The binder covered a face of ParE, a plasmid stabilization protein from Sphingomonadales, where charged residues lay beside a nonpolar ridge formed by a loop.

The target sequence was: MPEGYASELQRRCVIHLVLRPRARRDLANIWLYTADRWGTDHADAYVASINAEMDRILAFPQSGSRVVGLPDDYRKIRSGSHRAIYRWTDAELIVVRVVHAREDVAEDWATE

The binder, a nanobody, started as: EVQLVESGGGLVQAGGSLRLSCVASGIDISDDSMAWYRQPPGNERDWVATIDGDSTDYADSVKGRFTVSRDNAKNTLYLQMNSLEPEDTATYYCWDEMNLIWGQGTLVTVSS

In silico complex, binder last:
């Protein structure tokens, strides 16, 4: 079966997932909250599901929804009770936040 | 109070130049991923230019004519706009990705 070799030159560029520092902190806080309430095994599985959803959108970055109040190249996708807020370039999918799904992103970041 | 304040807009003849400034207060924008967007009358905000560390990138419509830069000592982002065209008429906004905040905007009108 030599077909695996023949098609590798046609593979599209794979963009890489990048987490901004605040998105890393958001995930850590989600893990801690989930672990405190439902235990570490559940927290591991839950955060893994969020990471899996972010990985899934690498092929289809435009599939997320627009975020009110943010630039048009930002999108959101939902995983469980949370949303990842991201944008992308030719090389990277850049996750800027992971927030609870009931939060209004624009209100959360506007000065009070 | 955290805010970004743009200035330097105004009325200019086609072919002219303007330099826009975006002064940050309440936050330090050194090394932030910063961008300029513009909103033509009756249209959505369009990306213009990004500076991230030492890297810069530009929309095709402004390449070679616009230059984004910053002065960390003054906590200020700049957009130098040369060879202005009527299609450049818009309100120009600065955007800080790390803090997810917009400036108030400065109007640029380019007359033919």
């Amino acid at each position: 079966m030599p077909e695996g070799y023949a098609s590798e030159l046609q593979r599209r560029c794979v963009i890489h997932l990048v987490l901004r520092p605040r998105a890393r902190r958001d995930l850590a806080n989600i893990w801690l909250y989930t672990a405190d309430r439902w235990g570490t095994d559940h927290a591991d599985a839950y955060v893994a599901s969020i990471n899996a959803e972010m990985d899934r959108i690498l092929a289809f970055p435009q599939s997320g929804s627009r975020v009110v109040g943010l630039p048009d190249d930002y999108r959101k996708i939902r995983s469980g009770s949370h949303r990842a807020i991201y944008r992308w370039t030719d090389a990277e999918l850049i996750v800027v936040r992971v927030v609870h799904a009931r939060e209004d992103v624009a209100e959360d970041w506007a000065t009070e | 109070e955290v805010q970004l304040v743009e200035s330097g807009g105004g009325l200019v003849q086609a072919g002219g130049s303007l330099r826009l400034s975006c002064v940050a207060s309440g936050i330090d924008i050194s090394d932030d991923s910063m961008a300029w967007y513009r909103q033509p009358p009756g249209n959505e905000r369009d990306w213009v230019a990004t500076i991230d560390g030492d890297s810069t990138d530009y929309a095709d419509s402004v390449k070679g004519r616009f230059t984004v830069s910053r002065d960390n000592a003054k906590n200020t982002l700049y957009l130098q706009m040369n060879s202005l065209e009527p299609e450049d008429t818009a309100t120009y906004y600065c955007w800080d990705e790390m803090n997810l905040i917009w400036g108030q905007g400065t109007l640029v009108t380019v007359s033919s």

Residues were numbered sequentially along each chain, not by an antibody scheme. Target Arg20 and Arg87 formed a basic patch, and target Leu70, Pro71 and Tyr74 formed the ridge. All structures and binding effects described here were computed, not measured. Each mutant was made from the incumbent, the best design so far, and compared with it.

The first mutation was p.Glu97Leu, in CDR3. Binder Glu97 formed salt bridges with target Arg20 and Arg87, hydrogen-bonded to Tyr74 and packed against Tyr74 and Val96. The mutant was predicted to bind far less strongly than the incumbent. No reliable complex emerged, probably because leucine could neither pair with the arginines nor accept a hydrogen bond.

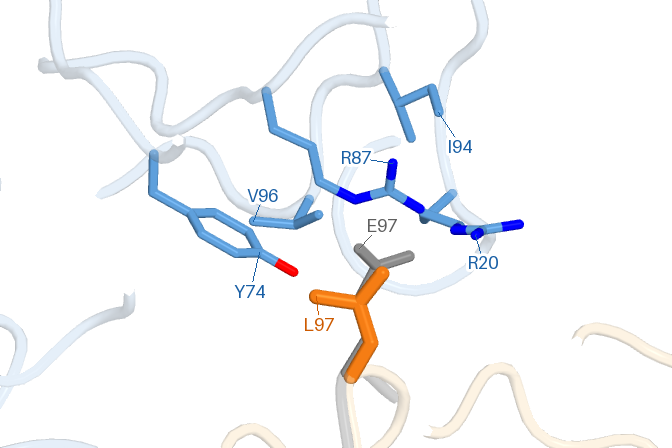
The p.Glu97Leu mutant is laid onto the earlier pose near target Arg20, Tyr74 and Arg87, with the old side chain gray, the new one orange and target residues blue. In every panel, a dashed line is a polar contact in that particular model; the description keeps to bonds found in a majority of the models.

In CDR2, p.Asp52Pro replaced an aspartate that formed a salt bridge with target Arg20. The model suggested that binding would be essentially untouched. Proline made no lasting contact, and binder Tyr37 lost its hydrogen bond to target Asp73. Binder Met98, however, now packed against Arg20, which may have compensated.

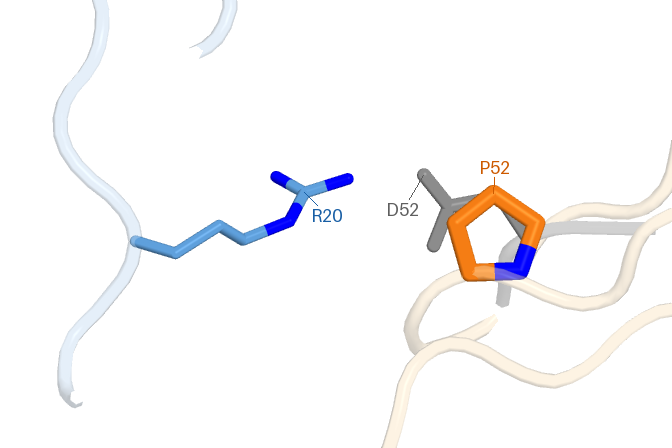
The p.Asp52Pro site is shown with target Arg20.

Binder Leu100, in CDR3, only grazed target Val96, Arg97 and Trp109. Introducing p.Leu100Ile left the predicted affinity about the same. Isoleucine packed against those residues and Val105, but the added contact brought no evident benefit, and the starting design remained the incumbent.

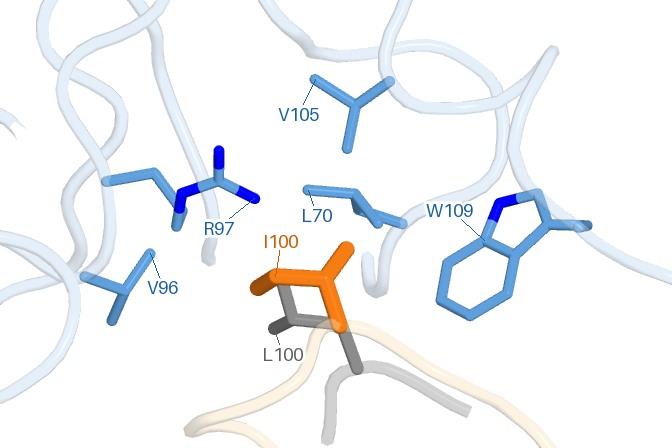
The p.Leu100Ile site is shown with target Val96, Arg97, Val105 and Trp109.

In CDR1, p.Ser33Asn changed a serine that lightly brushed target Arg20 and Arg87. The modelled grip tightened, and this mutant became the incumbent. Asparagine touched the same arginines just as lightly, while binder Tyr37 lost its hydrogen bond to target Asp73, so the contacts did not explain the gain.

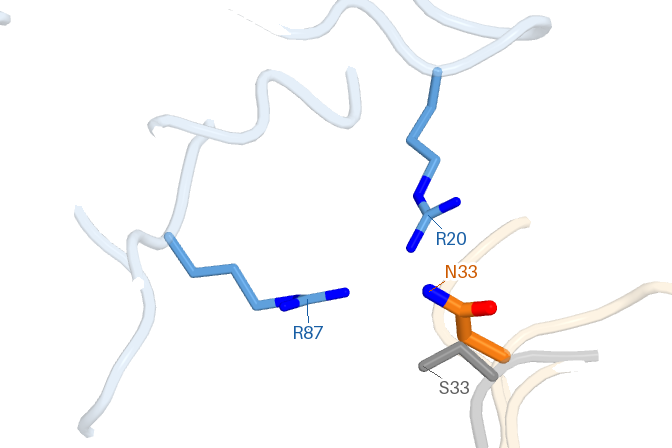
The p.Ser33Asn site is shown with target Arg20 and Arg87.

In this incumbent, binder Leu100 packed against target Arg97, and its backbone hydrogen-bonded to Trp109. With p.Leu100Phe, the predicted hold was far looser. The model found no dependable placement, perhaps because a rigid ring fitted poorly where a compact, branched side chain had sat.

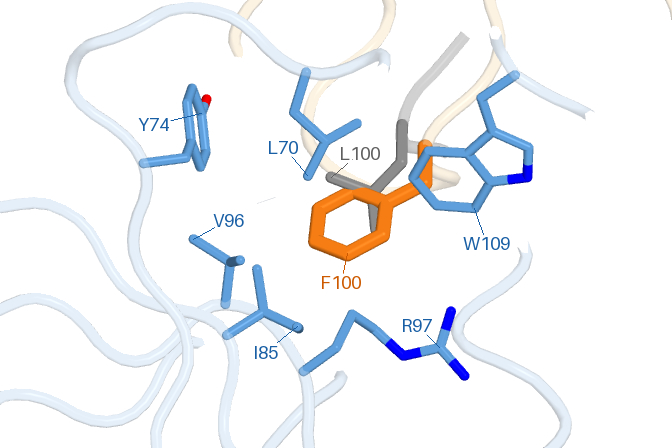
The p.Leu100Phe site is shown with target Leu70, Val96, Arg97 and Trp109.

Next, p.Trp95Asp was examined. Binder Trp95, in CDR3, lay against target Leu70, Pro71 and Tyr74 and hydrogen-bonded to Tyr74. Predicted binding was greatly diminished, and the binding mode became uncertain. A small, charged side chain presumably left the nonpolar ridge uncovered.

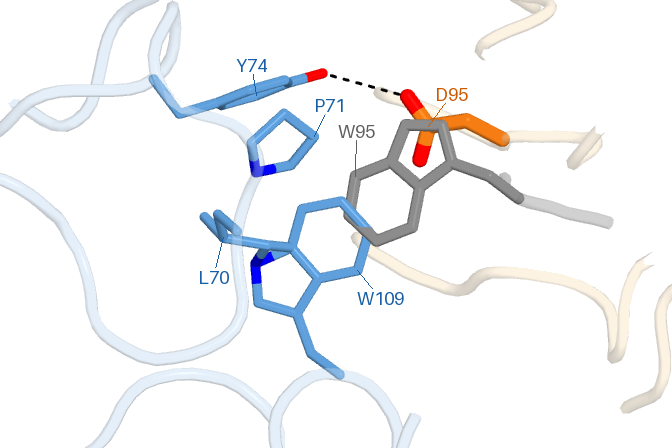
The p.Trp95Asp site is shown with target Leu70, Pro71 and Tyr74.

The mutation p.Ile29Leu altered a CDR1 residue with no stable target contact. The mutant appeared in the model to bind more strongly and became the incumbent, retaining Asn33. Leucine made no stable contact either. An effect on the packing of the binder's own loop was possible, but the interface offered no explanation.

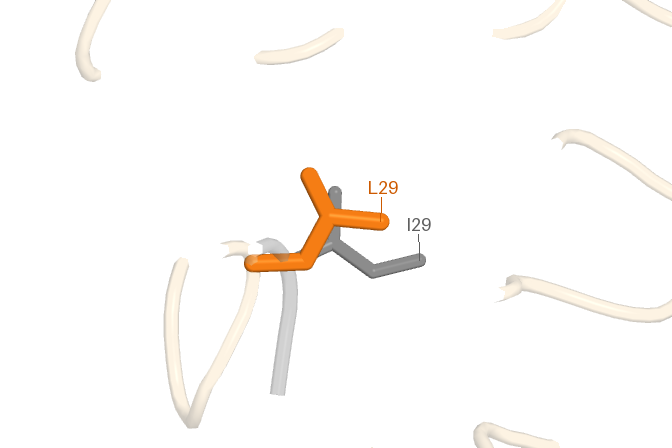
The p.Ile29Leu site is shown, with no target residue close enough to draw.

With p.Asp52Gly, the binder's salt bridge to target Arg20 was again removed. Binding was predicted to be compromised. Glycine had no lasting contact with the target. Since proline had been tolerated, albeit in an earlier background, the lost charge was probably not the whole cause; glycine may also have made CDR2 too flexible.

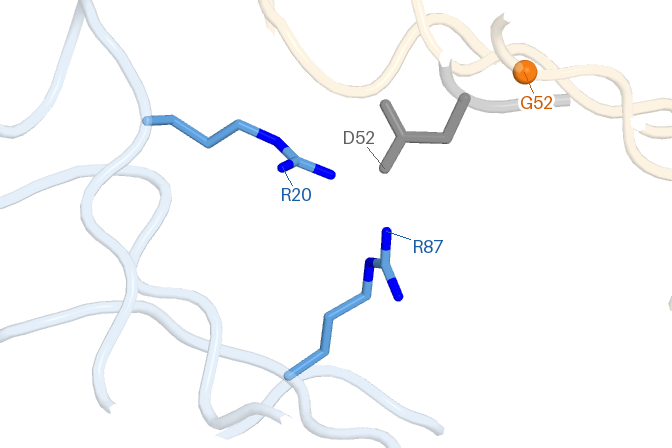
The p.Asp52Gly site is shown with target Arg20 and Arg87.

The mutation p.Glu97Asp shortened the binder side chain that bridged target Arg20 and Arg87 and bonded to Tyr74. It gave a much lower predicted affinity, with no trustworthy complex. The charge was conserved, so the likely fault was reach: one methylene fewer could leave the carboxylate short of its partners.

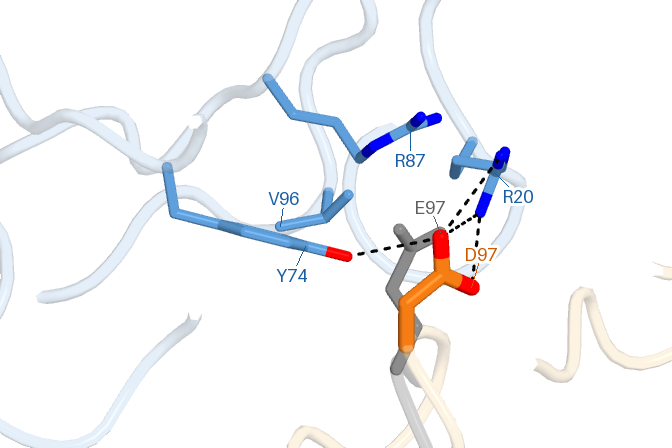
The p.Glu97Asp site is shown with target Arg20, Tyr74, Arg87 and Val96.

The same glutamate, with its links to the target arginines and Tyr74, was replaced in p.Glu97His. The computed grip loosened sharply, and the binder found no well-defined position. Histidine could form hydrogen bonds but lacked a negative charge, suggesting that this site needed both the charge and the length of glutamate.

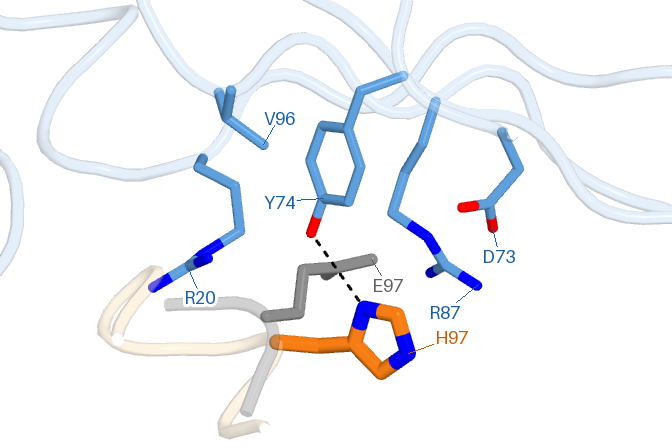
The p.Glu97His site is shown with target Arg20, Tyr74, Arg87 and Val96.

Binder Asn33, in slight contact with target Arg20 and Arg87, was changed by p.Asn33Asp. Judged against the incumbent, the predicted hold was much looser, and no convincing complex formed. An acid might have seemed suited to arginines, but binder Asp52 and Glu97 already engaged this patch, and another carboxylate may have repelled them.

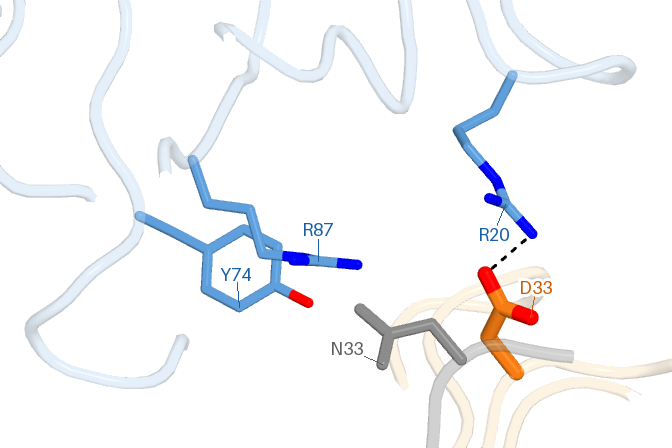
The p.Asn33Asp site is shown with target Arg20, Tyr74 and Arg87.

When p.Leu100Met was examined, binder Leu100 rested against target Leu70 and Arg97. Modelled binding was greatly diminished. Methionine kept the Leu70 contact but lost Arg97. Taken with isoleucine and phenylalanine, this implied that branched aliphatic shape mattered more than hydrophobicity alone.

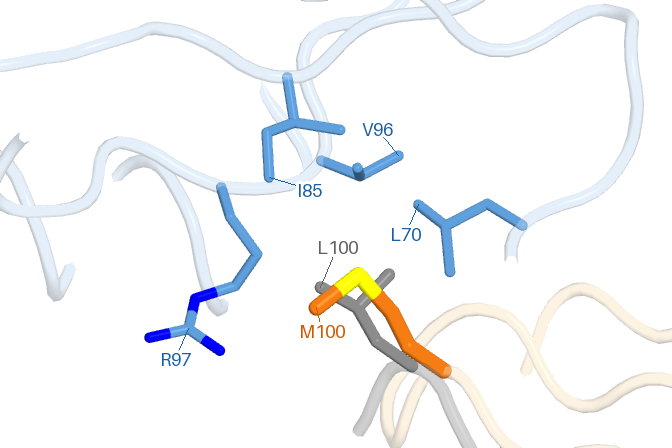
The p.Leu100Met site is shown with target Leu70, Val96 and Arg97.

In CDR3, p.Asn99Arg replaced an asparagine that hydrogen-bonded to target Arg22. The mutant was predicted to bind far less strongly. The new arginine lost that bond and merely grazed target Trp109, although binder Tyr37 regained its bond to Asp73. A long, positive side chain was probably ill suited to a place beside Arg22.

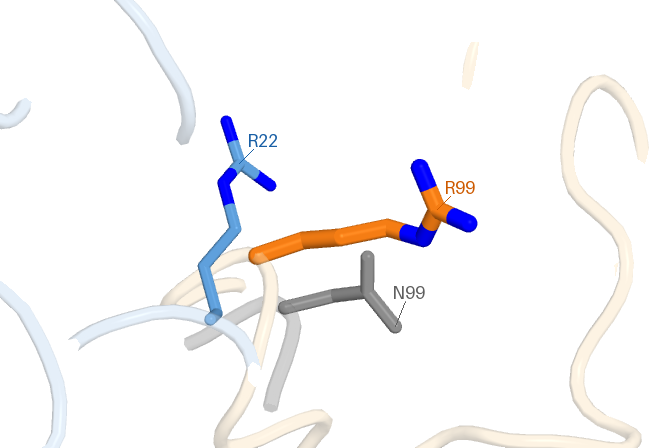
The p.Asn99Arg site is shown with target Arg22.

The mutation p.Asp32Thr changed a CDR1 residue that had no persistent target contact. The prediction was that binding would be compromised. Threonine also stayed clear of the target, so any cause was presumably indirect, such as an altered loop shape.

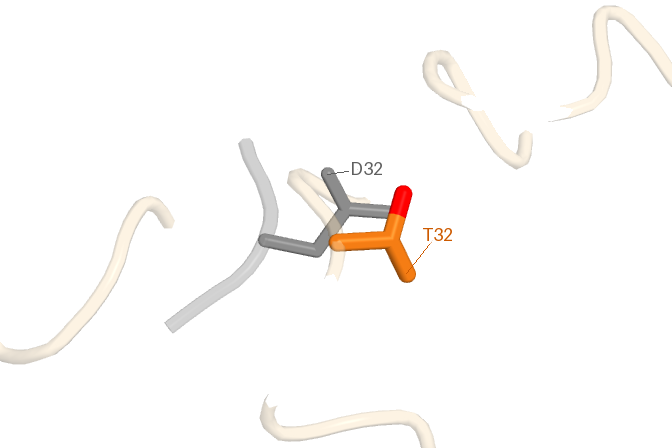
The p.Asp32Thr site is shown, with no target residue close enough to draw.

In p.Trp95Arg, the binder exchanged the indole covering target Leu70, Pro71 and Tyr74 for arginine. Predicted affinity fell steeply, and no credible docking remained. Arginine was large and could donate hydrogen bonds, yet it fared poorly, as aspartate had. The ridge apparently called for a broad, uncharged surface.

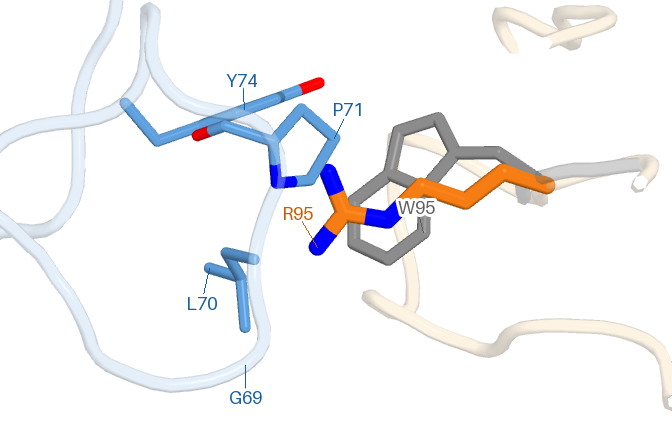
The p.Trp95Arg mutant is laid onto the earlier pose near target Leu70, Pro71 and Tyr74.

The mutation p.Asn99Gln lengthened the binder amide that hydrogen-bonded to target Arg22. The modelled grip loosened greatly. Glutamine only brushed Arg22, and new packing of binder Leu100 against target Trp109 did not make up the loss. As with arginine, the longer side chain seemed unable to reproduce the bonding geometry.

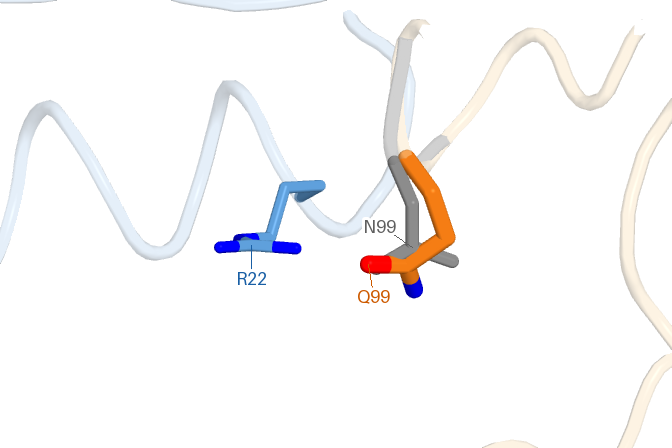
The p.Asn99Gln site is shown with target Arg22.

With Leu29 now present, p.Asn33Ser reverted the binder residue that skimmed target Arg20 and Arg87. The predicted hold was looser than the incumbent's. Serine skimmed the same arginines, and binder Leu100 gained packing against target Trp109. The preference for asparagine thus held in both backgrounds, though the contacts still did not account for it.

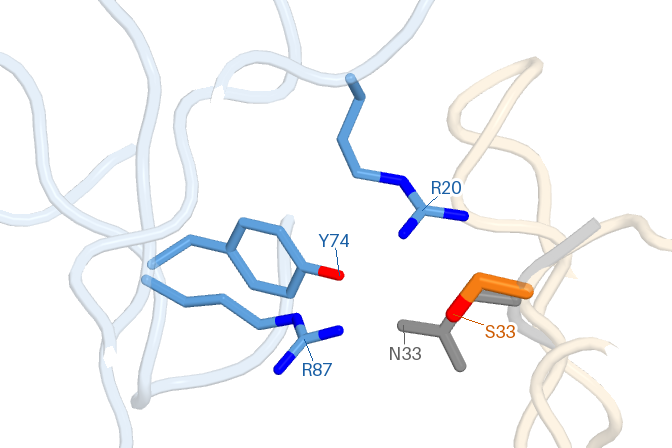
The p.Asn33Ser site is shown with target Arg20, Tyr74 and Arg87.

Binder Met98, in CDR3, packed against target Arg22 in the incumbent and was replaced in p.Met98Ser. Predicted binding was greatly enhanced, and the mutant became the incumbent. Ser98 made backbone hydrogen bonds with target Arg22 and Arg97. Removing the bulky side chain probably let the loop settle close enough for its main chain to engage them.

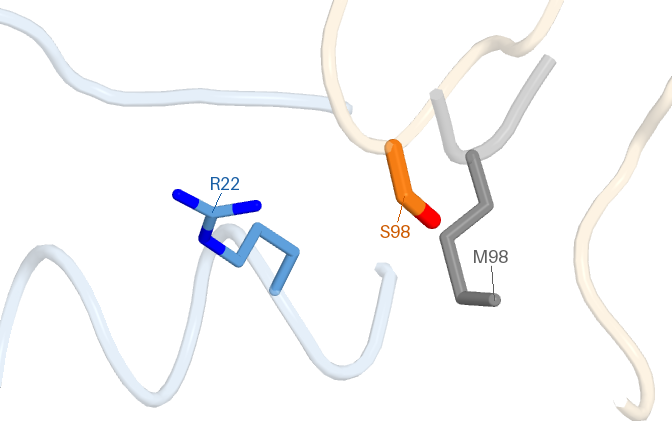
The p.Met98Ser site is shown with target Arg22.

The best design overall was therefore p.Ile29Leu/p.Ser33Asn/p.Met98Ser, which had a confidently modelled interface and was predicted to bind far better than the starting nanobody.

Its sequence was: EVQLVESGGGLVQAGGSLRLSCVASGIDLSDDNMAWYRQPPGNERDWVATIDGDSTDYADSVKGRFTVSRDNAKNTLYLQMNSLEPEDTATYYCWDESNLIWGQGTLVTVSS

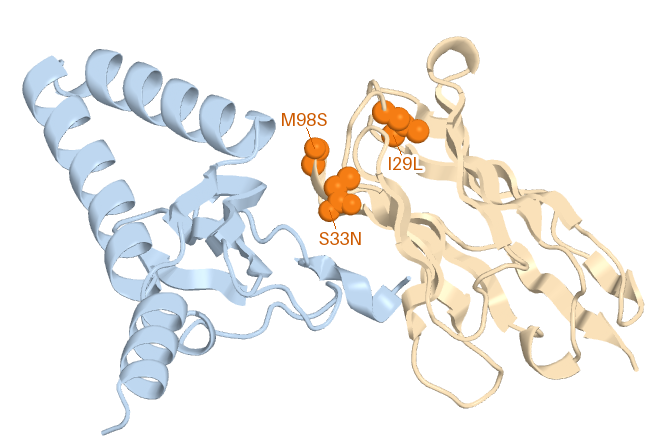
The final complex is shown with the target pale blue, the binder pale orange and the side chains that differ from the start as orange spheres.

The predictions favored an interface carried mainly by CDR3. Binder position 95 needed tryptophan over target Leu70, Pro71 and Tyr74, and position 97 needed glutamate to reach Arg20, Arg87 and Tyr74. Small serine at 98 accompanied backbone bonding to target Arg22 and Arg97, asparagine at 99 suited Arg22, and leucine or isoleucine fitted at 100. Framework Tyr37 and Trp102 also packed against target Pro71 but were never varied.

Outside CDR3, the models preferred binder Leu29, Asp32 and Asn33 for reasons the contacts left unclear, and accepted aspartate or proline at 52. They disfavored charge at 95, any tested replacement at 97, longer side chains at 99, phenylalanine or methionine at 100, an acid at 33 and glycine at 52.